Interviewer: The surface our nanobody covers is a patch of loops and short stretches of strand on human IgGFc-binding protein (FCGBP), with aromatic, acidic and basic side chains close together.

The target sequence is: AECQAWGDPHYVTLDGHRFNFQGTCEYLLSAPCHGPPLGAENFTVTVANEHRGSQAVSYTRSVTLQIYNHSLTLSARWPRKLQVDGVFVTLPFQLDSLLHAHLSGADVVVTTTSGLSLAFDGDSFVRLRVPAAYAGSLCGLCGNYNQDPADDLKAVGGKPAGWQVGGAQGCGECVSKPCPSPCT

The starting nanobody is: EVQLLESGGGEVQPGGSLRLSCAASGFTFDWYAINWYRQAPGKQREWVSTITSGGDTNYAESVKGRFTISRDNAKNTLYLQMSSLRAEDTAVYYCARDYYDESGFDYWGQGTLVTVKP

The two are predicted to dock like this:
């Protein structure tokens, strides 16, 4: 299944639930919150969102995948580039037999041997594909991956801001109001 | 490449009206909030109005009730209907998708001049 965030921003979860959310902090997009299924690799995907002029909306500034004890970041501040553990790498990039990253048009695409795929267009469009082996084990803005869109935000009481995992000073307070447009 | 092209500016008497247009290309127009900004001589660029992808509108206090922002997603075009114009509305008007004040991450046009003459 695929979770998407695009534009100012619109979300569709792994279960097909659609919502809009204008937070400007860091949020959990997807992770196995009680540990991965037996034999599956643990991972965490987070997004950092920002205003881009208007205080009425936000956009995805960056997305980070943590997997295999590495951190891979894609960002609107450096389109078509990838940081691994804070250091820019040359694309295409290969981490042993574990993952591969390459350019596809405007996207940087990261794929893993575990079957995860993360793409970011350097602007606002995030796509996360998660293998069926993770079904029922996930939490975050992408939902719990149980084929029921109605319950995807239940763990946070219907409030996507409940998935905040970080941000600049005051960003926790911005979940119900806009933050200034800071560098993050 | 993101491109934005303003038109419709001109000279108008106080109390008059103008309609500005902004033709957009190079991005998926209906995914993004689009903005009008203006810059009077010797002043900083100021936000005027925003319309979100879903059609929600917001206005600076100085233009509320006089300006109306709209969009036509089929034509990739943004509009600003300006009414009851005043001398202080004299400025170059810009449409912009994003405005980010560092690193040059700006998607805005070359602007169209509106002059309100006494």
């Amino acid at each position: 299944a695929e979770c998407q965030a695009w534009g100012d921003p619109h979300y569709v979860t792994l279960d097909g639930h659609r919502f809009n959310f204008q937070g400007t902090c860091e949020y959990l997009l997807s992770a196995p919150c009680h540990g991965p299924p037996l034999g599956a690799e643990n991972f965490t995907v987070t997004v950092a969102n920002e205003h881009r002029g208007s205080q009425a909306v936000s956009y995805t500034r960056s997305v980070t995948l943590q997997i295999y004890n590495h951190s891979l970041t894609l960002s609107a501040r450096w389109p078509r580039k990838l940081q691994v553990d804070g250091v820019f790498v040359t694309l295409p990039f290969q981490l042993d037999s574990l993952l591969h990253a390459h350019l596809s048009g405007a996207d940087v695409v990261v794929t893993t041997t575990s079957g995860l795929s993360l793409a970011f267009d350097g602007d606002s469009f995030v796509r996360l594909r998660v293998p069926a082996a993770y079904a029922g084990s996930l939490c975050g803005l992408c939902g719990n991956y149980n084929q029921d869109p109605a319950d995807d935000l239940k763990a946070v009481g219907g409030k996507p801001a409940g998935w905040q995992v970080g941000g600049a000073q005051g960003c926790g307070e911005c979940v119900s109001k806009p933050c200034p447009s800071p560098c993050t | 490449e993101v491109q934005l092209l303003e038109s419709g500016g001109g000279e108008v008497q106080p109390g008059g009206s103008l309609r500005l247009s902004c033709a957009a290309s190079g991005f998926t127009f209906d995914w993004y909030a689009i903005n009008w900004y203006r810059q009077a001589p010797g002043k900083q660029r100021e936000w005027v109005s925003t319309i979100t992808s879903g059609g929600d509108t917001n206005y600076a206090e100085s233009v509320k009730g006089r300006f109306t922002i709209s969009r036509d997603n089929a034509k990739n075009t943004l509009y600003l209907q300006m009414s009851s114009l005043r001398a202080e509305d004299t400025a170059v008007y810009y449409c912009a998708r994003d405005y980010y004040d560092e690193s040059g991450f700006d998607y805005w046009g070359q602007g169209t001049l509106v002059t309100v003459k006494p």

How do they meet?

Designer: Every structure here is generated by a model, and every effect on binding is predicted from those structures, not measured. Numbering runs sequentially along each chain, with no antibody scheme.

In CDR1, W31 rests against target W6 and F125, Y32 hydrogen-bonds to target D123 and S124, and the backbone of A33 bonds to target D8 and Y59. In CDR2, T50 bonds to target S54, and S53 to target D8 and H10. In CDR3, R97 and D98 form salt bridges with target D123 and R52 respectively, Y99 pairs its backbone with target R52 and G53, and Y100 meets target R77.

Interviewer: What happens with N58Y/D98N?

Designer: The prediction is about level, so the starting design remains the current lead. Y58 settles against target A56, which the asparagine only grazed. N98 stays against target R52 but gives up the salt bridge, while also removing a negative charge near target D123. These gains and losses may cancel.

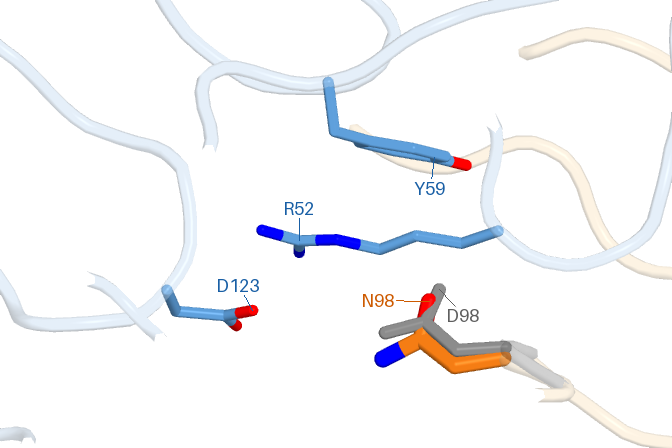
Binder swap D98N beside target R52, Y59 and D123, with the old side chain gray, the new one orange and target residues blue. In every panel, a dashed line is a polar contact in that particular model; the text follows the consensus of the predictions, so the two can differ.

Interviewer: And F105V alone?

Designer: Predicted binding hardly moves, and the swap is dropped. F105 only brushed target A76 and R77, and valine makes no lasting contact. A few hydrogen bonds shift elsewhere, but the ring seems dispensable in this design.

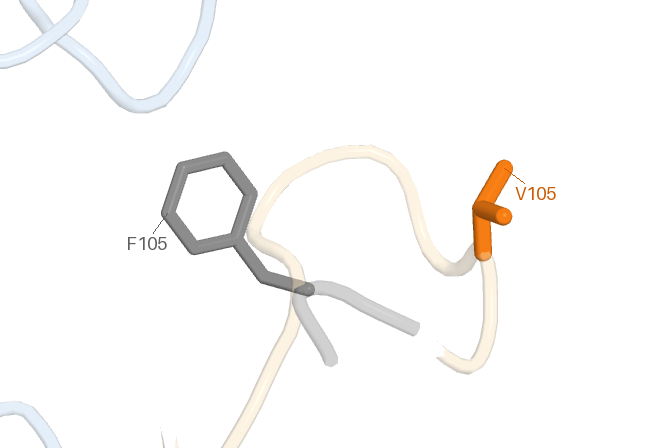
Binder swap F105V, with the old binder overlaid on the new pose and no target residue close enough to draw.

Interviewer: How does A33R/E102S fare?

Designer: It is far less likely to bind, by the model, which finds no reliable placement for it. A33 lay against target V57 with its backbone bonded to the target, whereas E102 had no stable partner. Arginine may be too bulky for the alanine's spot, though this step doesn't separate the swaps.

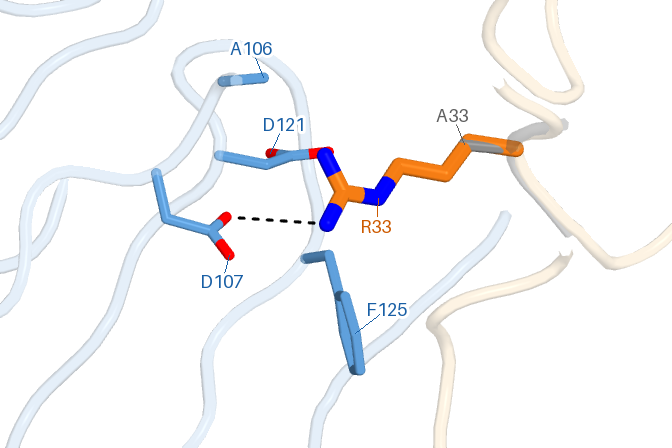
Binder swap A33R, with the old binder overlaid on the new pose, beside target A106, D107, D121 and F125.

Interviewer: What about N58Y/Y99W?

Designer: That comes out ahead in the prediction and becomes the current lead. Y58 lies against target A56 and P178, more contact than asparagine offered. W99 keeps the backbone bond to target R52 but loses the contacts with G53. The added packing at 58 is a plausible explanation, but neither swap appears alone.

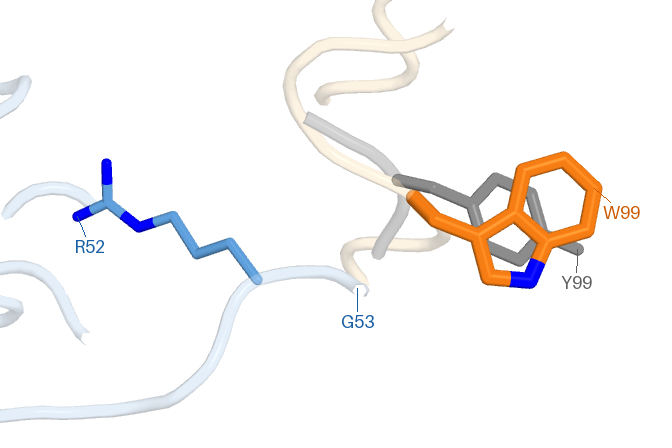
Binder swap Y99W beside target R52 and G53.

Interviewer: What does W99Y/D101E do?

Designer: It roughly ties in silico, leaving the current lead in place. Tyrosine regains the backbone bond to target G53, and neither acid at binder position 101 holds a contact. Position 99 bonds through its main chain, which may be why either ring serves.

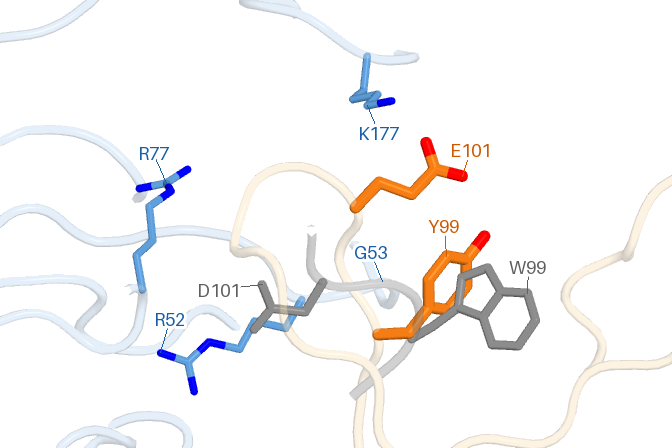
Binder swaps W99Y/D101E with target R52, G53, R77 and K177.

Interviewer: Take W31Q/A33Y/N35L/Y58L.

Designer: It underperforms badly in silico, with no dependable pose. The swaps remove the rings that lay against target W6, F125 and A56, enlarge the alanine beside target V57, and put a nonpolar group near target S54. Lost packing and crowding are both reasonable suspects.

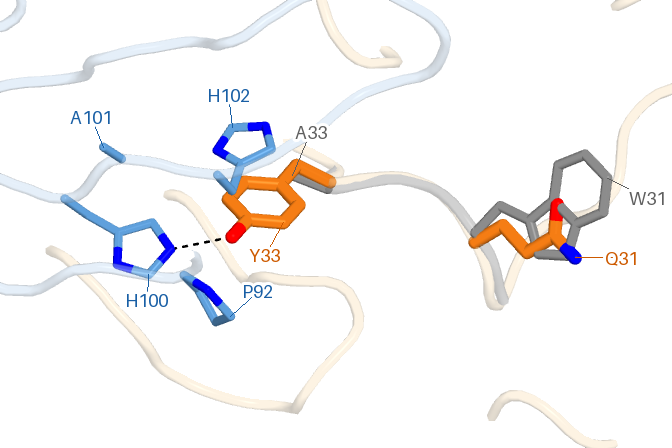
Binder swaps W31Q/A33Y, with the old binder overlaid on the new pose, beside target P92, H100, A101 and H102.

Interviewer: And N35R/D101E/F105Y?

Designer: This is predicted to weaken binding sharply, and the complex is too uncertain to read new contacts from. Previously N35 skimmed target S54, F105 skimmed target A76, and D101 had no steady partner. Since earlier changes at 101 and 105 were tolerated, I suspect the long, positive R35 suits the loop carrying target R52 poorly.

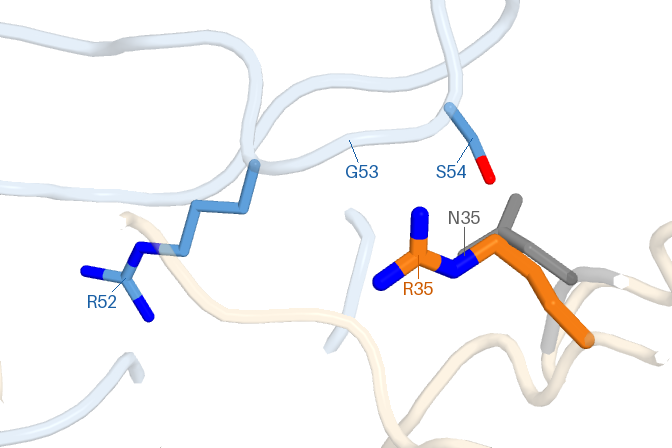
Binder swap N35R beside target R52, G53 and S54.

Interviewer: Where does Y32F/Y58K/W99D/F105Q land?

Designer: Far behind in the prediction, without a trustworthy pose. Phenylalanine lacks the hydroxyl that lets Y32 hydrogen-bond near target D123 and S124. The other swaps strip away aromatic rings, including the one against target A56 and P178, so the blame can't be placed on one change.

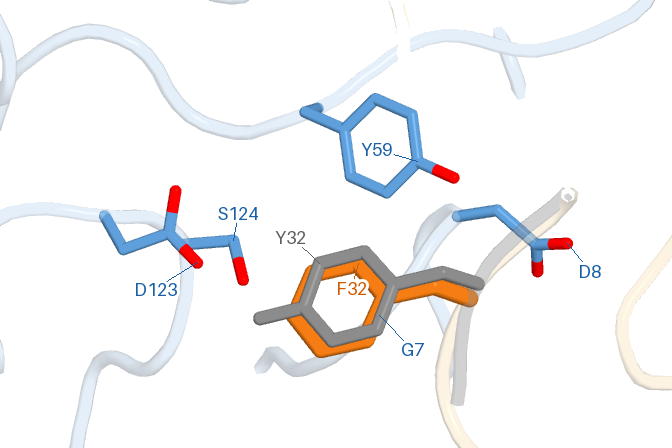
Binder swap Y32F among target G7, D8, Y59, D123 and S124.

Interviewer: What comes of G54E/W99F/D101E/S103E/F105Y?

Designer: It outperforms the current lead in silico, and all five swaps carry forward. Where glycine made no stable contact, binder E54 lies against target H10 and hydrogen-bonds to H10 and N20. S103 simply touched target R77, while E103 forms a salt bridge with it. F99 retains the backbone bond to target R52, and E101 and Y105 have no steady partners. The glutamates at 54 and 103 look like the useful changes, each meeting complementary polar groups.

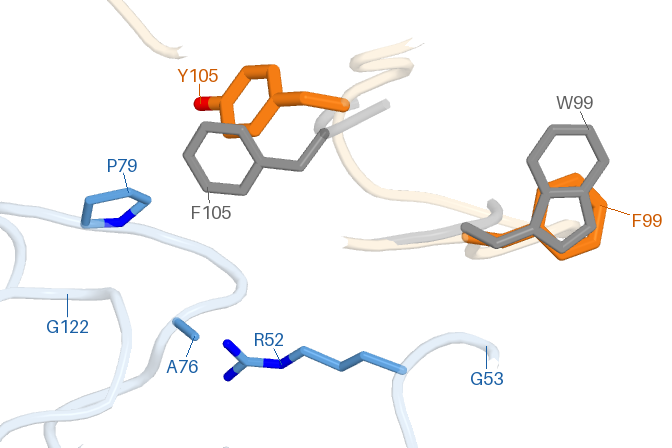
Binder swaps W99F/F105Y with target R52, G53, A76, P79 and G122.

Interviewer: How about the charge reversals D56K/D106K?

Designer: That design probably comes out behind in the prediction, and it isn't kept. Neither position holds on to the target before or after. Elsewhere, binder W47 gains contact with target K177, and target S54 trades packing with binder T50 for D98. These shifts don't clearly explain the result.

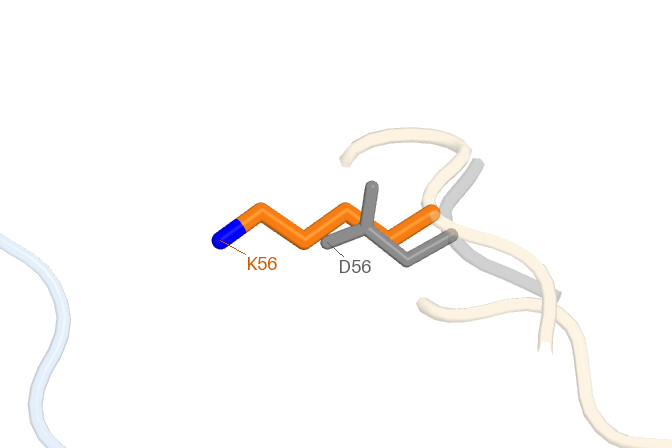
Binder swap D56K, with no target residue near enough to draw.

Interviewer: And F99L/Y100R/Y105T?

Designer: By the model, binding becomes much less likely, and no convincing pose emerges. CDR3 loses three rings together: F99 had bonded through its backbone to target R52, Y100 had leaned on target R77, and Y105 had no lasting contact. The loop's shape may suffer, but that is conjecture.

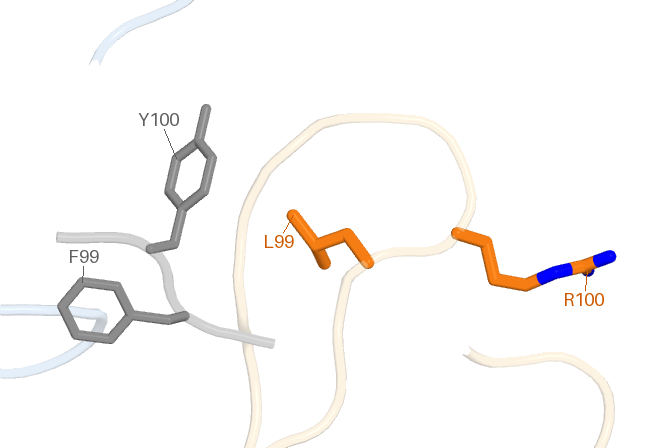
Binder swaps F99L/Y100R, with the old binder overlaid on the new pose and no target residue within drawing range.

Interviewer: What does N35Q/E54G give?

Designer: It is predicted to weaken binding, so the current lead stands. Q35 reaches the backbone of target S54 with a hydrogen bond that the shorter asparagine lacked. But glycine at binder position 54 surrenders target H10 and N20, and binder T50 loses its bond to target S54. That fits a useful role for E54, though Q35 could carry its own cost.

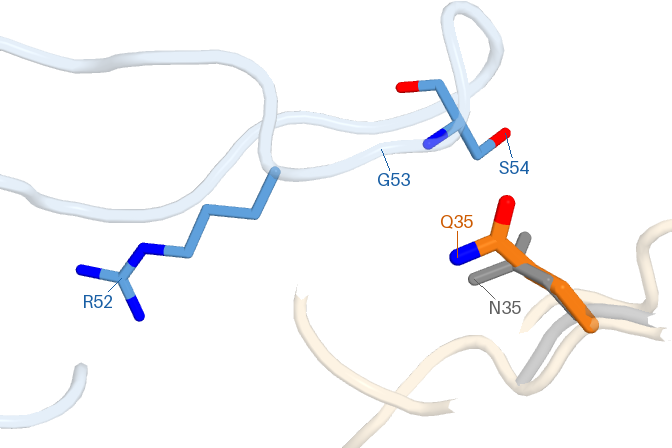
Binder swap N35Q next to target R52, G53 and S54.

Interviewer: Consider D56R/F99L/Y100R/E103Y.

Designer: It edges slightly ahead in the prediction and becomes the current lead. Position 100 leaves target R77, and its arginine forms a salt bridge with target D123, although it lies against the similarly charged target R52. Y103 trades the salt bridge to target R77 for packing across E50, A76 and R77 and a hydrogen bond to E50. L99 bonds through its backbone to target R52 and G53, and R56 just grazes target Q22. F99L/Y100R fared very poorly alongside Y105T, so the accompanying swaps evidently matter.

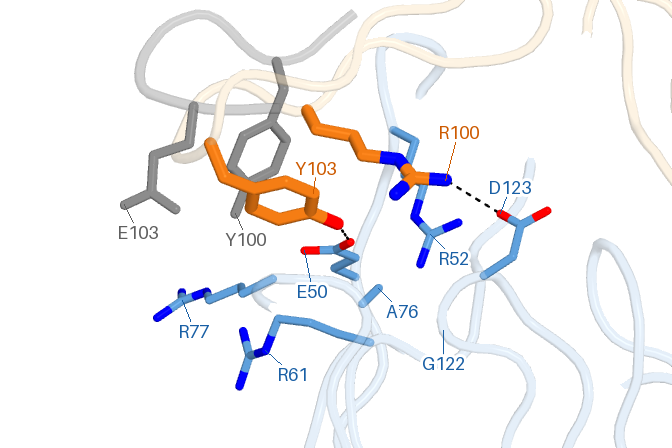
Binder swaps Y100R/E103Y with target residues including E50, R52, A76, R77 and D123.

Interviewer: What about T28K/E102Y/Y103E/D106K?

Designer: This step is predicted to strengthen binding, and it takes over as the current lead. Y102 lies against target A76 and R77, where the glutamate had no stable contact, while position 103 lets go of the target. A tyrosine thus covers that patch from the neighboring position, perhaps with a better fit. Binder Y37 also gains a bond to the backbone of target S54, though D98 loses its salt bridge to target R52. Neither lysine finds a steady partner.

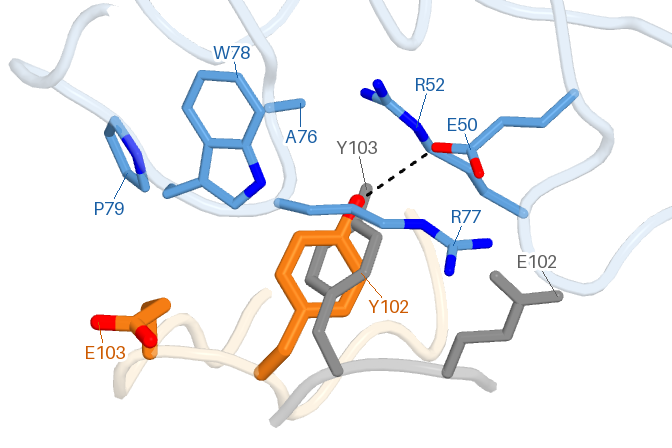
Binder swaps E102Y/Y103E, with the old binder overlaid on the new pose, near target E50, R52, A76 and R77.

Interviewer: How does W31A/D98E/R100E do?

Designer: It falls far behind in silico, and the model can't place it reliably. Alanine cannot cover target W6 and F125 as tryptophan did. E100 puts a negative charge where arginine paired with target D123, and E98 lengthens an acid already near that aspartate. Lost packing and repulsion may both contribute.

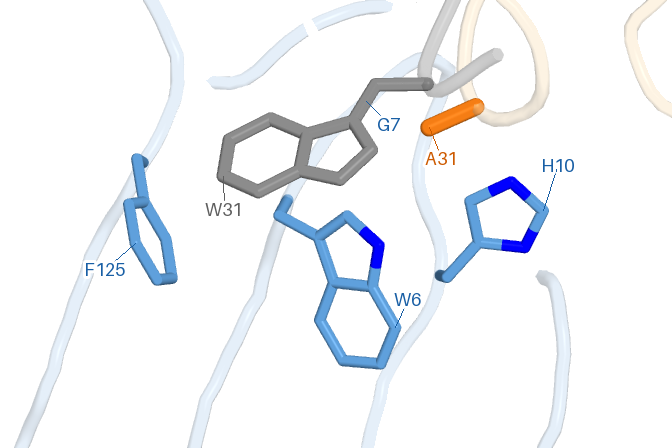
Binder swap W31A beside target W6, G7, H10 and F125.

Interviewer: And W31V/Y32E?

Designer: It is much less likely to bind, by the model, and its pose is unresolved. Valine offers target W6 and F125 far less surface. Glutamate replaces a ring that lay against target G7, Y59 and S124, and could repel target D123, to which tyrosine was bonded. At least one of these aromatics appears important.

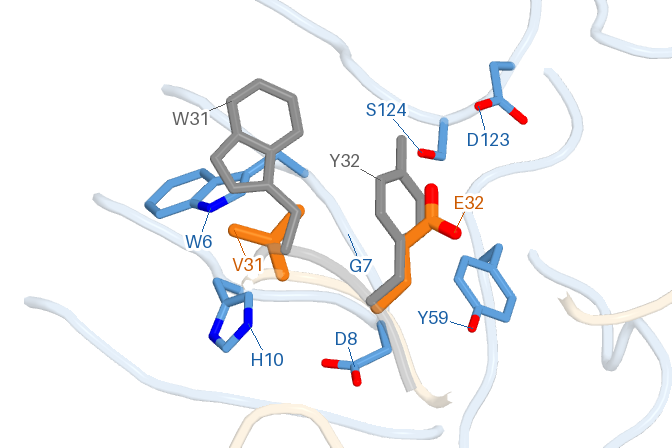
Binder swaps W31V/Y32E among target W6, G7, D8, H10, Y59, D123 and S124.

Interviewer: What happens with K28R/R56K/E101P?

Designer: It underperforms in silico and is set aside. Positions 28 and 101 have no firm contacts either way, and K56 loses only a faint touch on target Q22. Elsewhere, binder Y32, Y37 and T50 lose contacts with target G7, S54 and A56 respectively. Proline might reshape CDR3, but the direct contacts explain little.

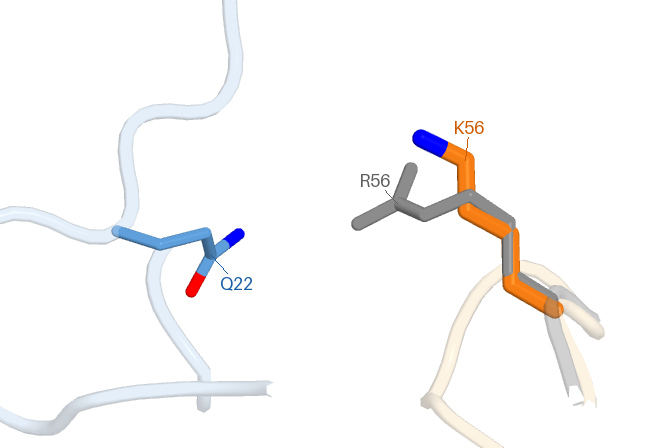
Binder swap R56K near target Q22.

Interviewer: Which design is best overall?

Designer: The one from the T28K/E102Y/Y103E/D106K step. It comes out far ahead of the start in the prediction, with a confidently modelled interface. Altogether it carries T28K/G54E/D56R/N58Y/Y99L/Y100R/D101E/E102Y/S103E/F105Y/D106K.

Its sequence is: EVQLLESGGGEVQPGGSLRLSCAASGFKFDWYAINWYRQAPGKQREWVSTITSEGRTYYAESVKGRFTISRDNAKNTLYLQMSSLRAEDTAVYYCARDLREYEGYKYWGQGTLVTVKP

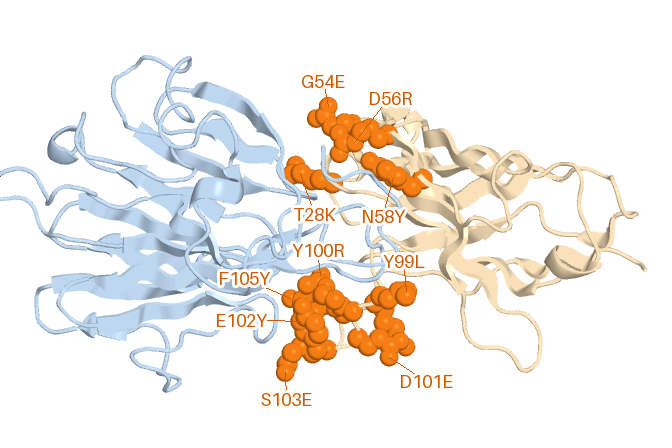
The whole final complex, with the target pale blue, the binder pale orange and side chains that differ from the start as orange spheres.

Interviewer: So what does this target want from a binder?

Designer: The predictions favor keeping the CDR1 core: a large aromatic at 31 against target W6 and F125, tyrosine at 32 for target D123 and S124, and a small residue at 33. In CDR2, the short hydroxyl side chains of T50 and S53 stay throughout, and the favored designs add glutamate at 54 for target H10 and N20, and tyrosine at 58 against target A56.

In CDR3, they favor arginines at 97 and, in the right company, 100 to pair with target D123, plus a tyrosine over target A76 and R77, supplied by 102 in the best design. Position 99 holds target R52 through its backbone and can take aromatics or leucine.

They argue against shrinking 31, adding bulk at 33, placing arginine at 35, or putting acids at 32 and 100 near target D123. Most swaps come in groups, so these preferences are inferences about predicted binding.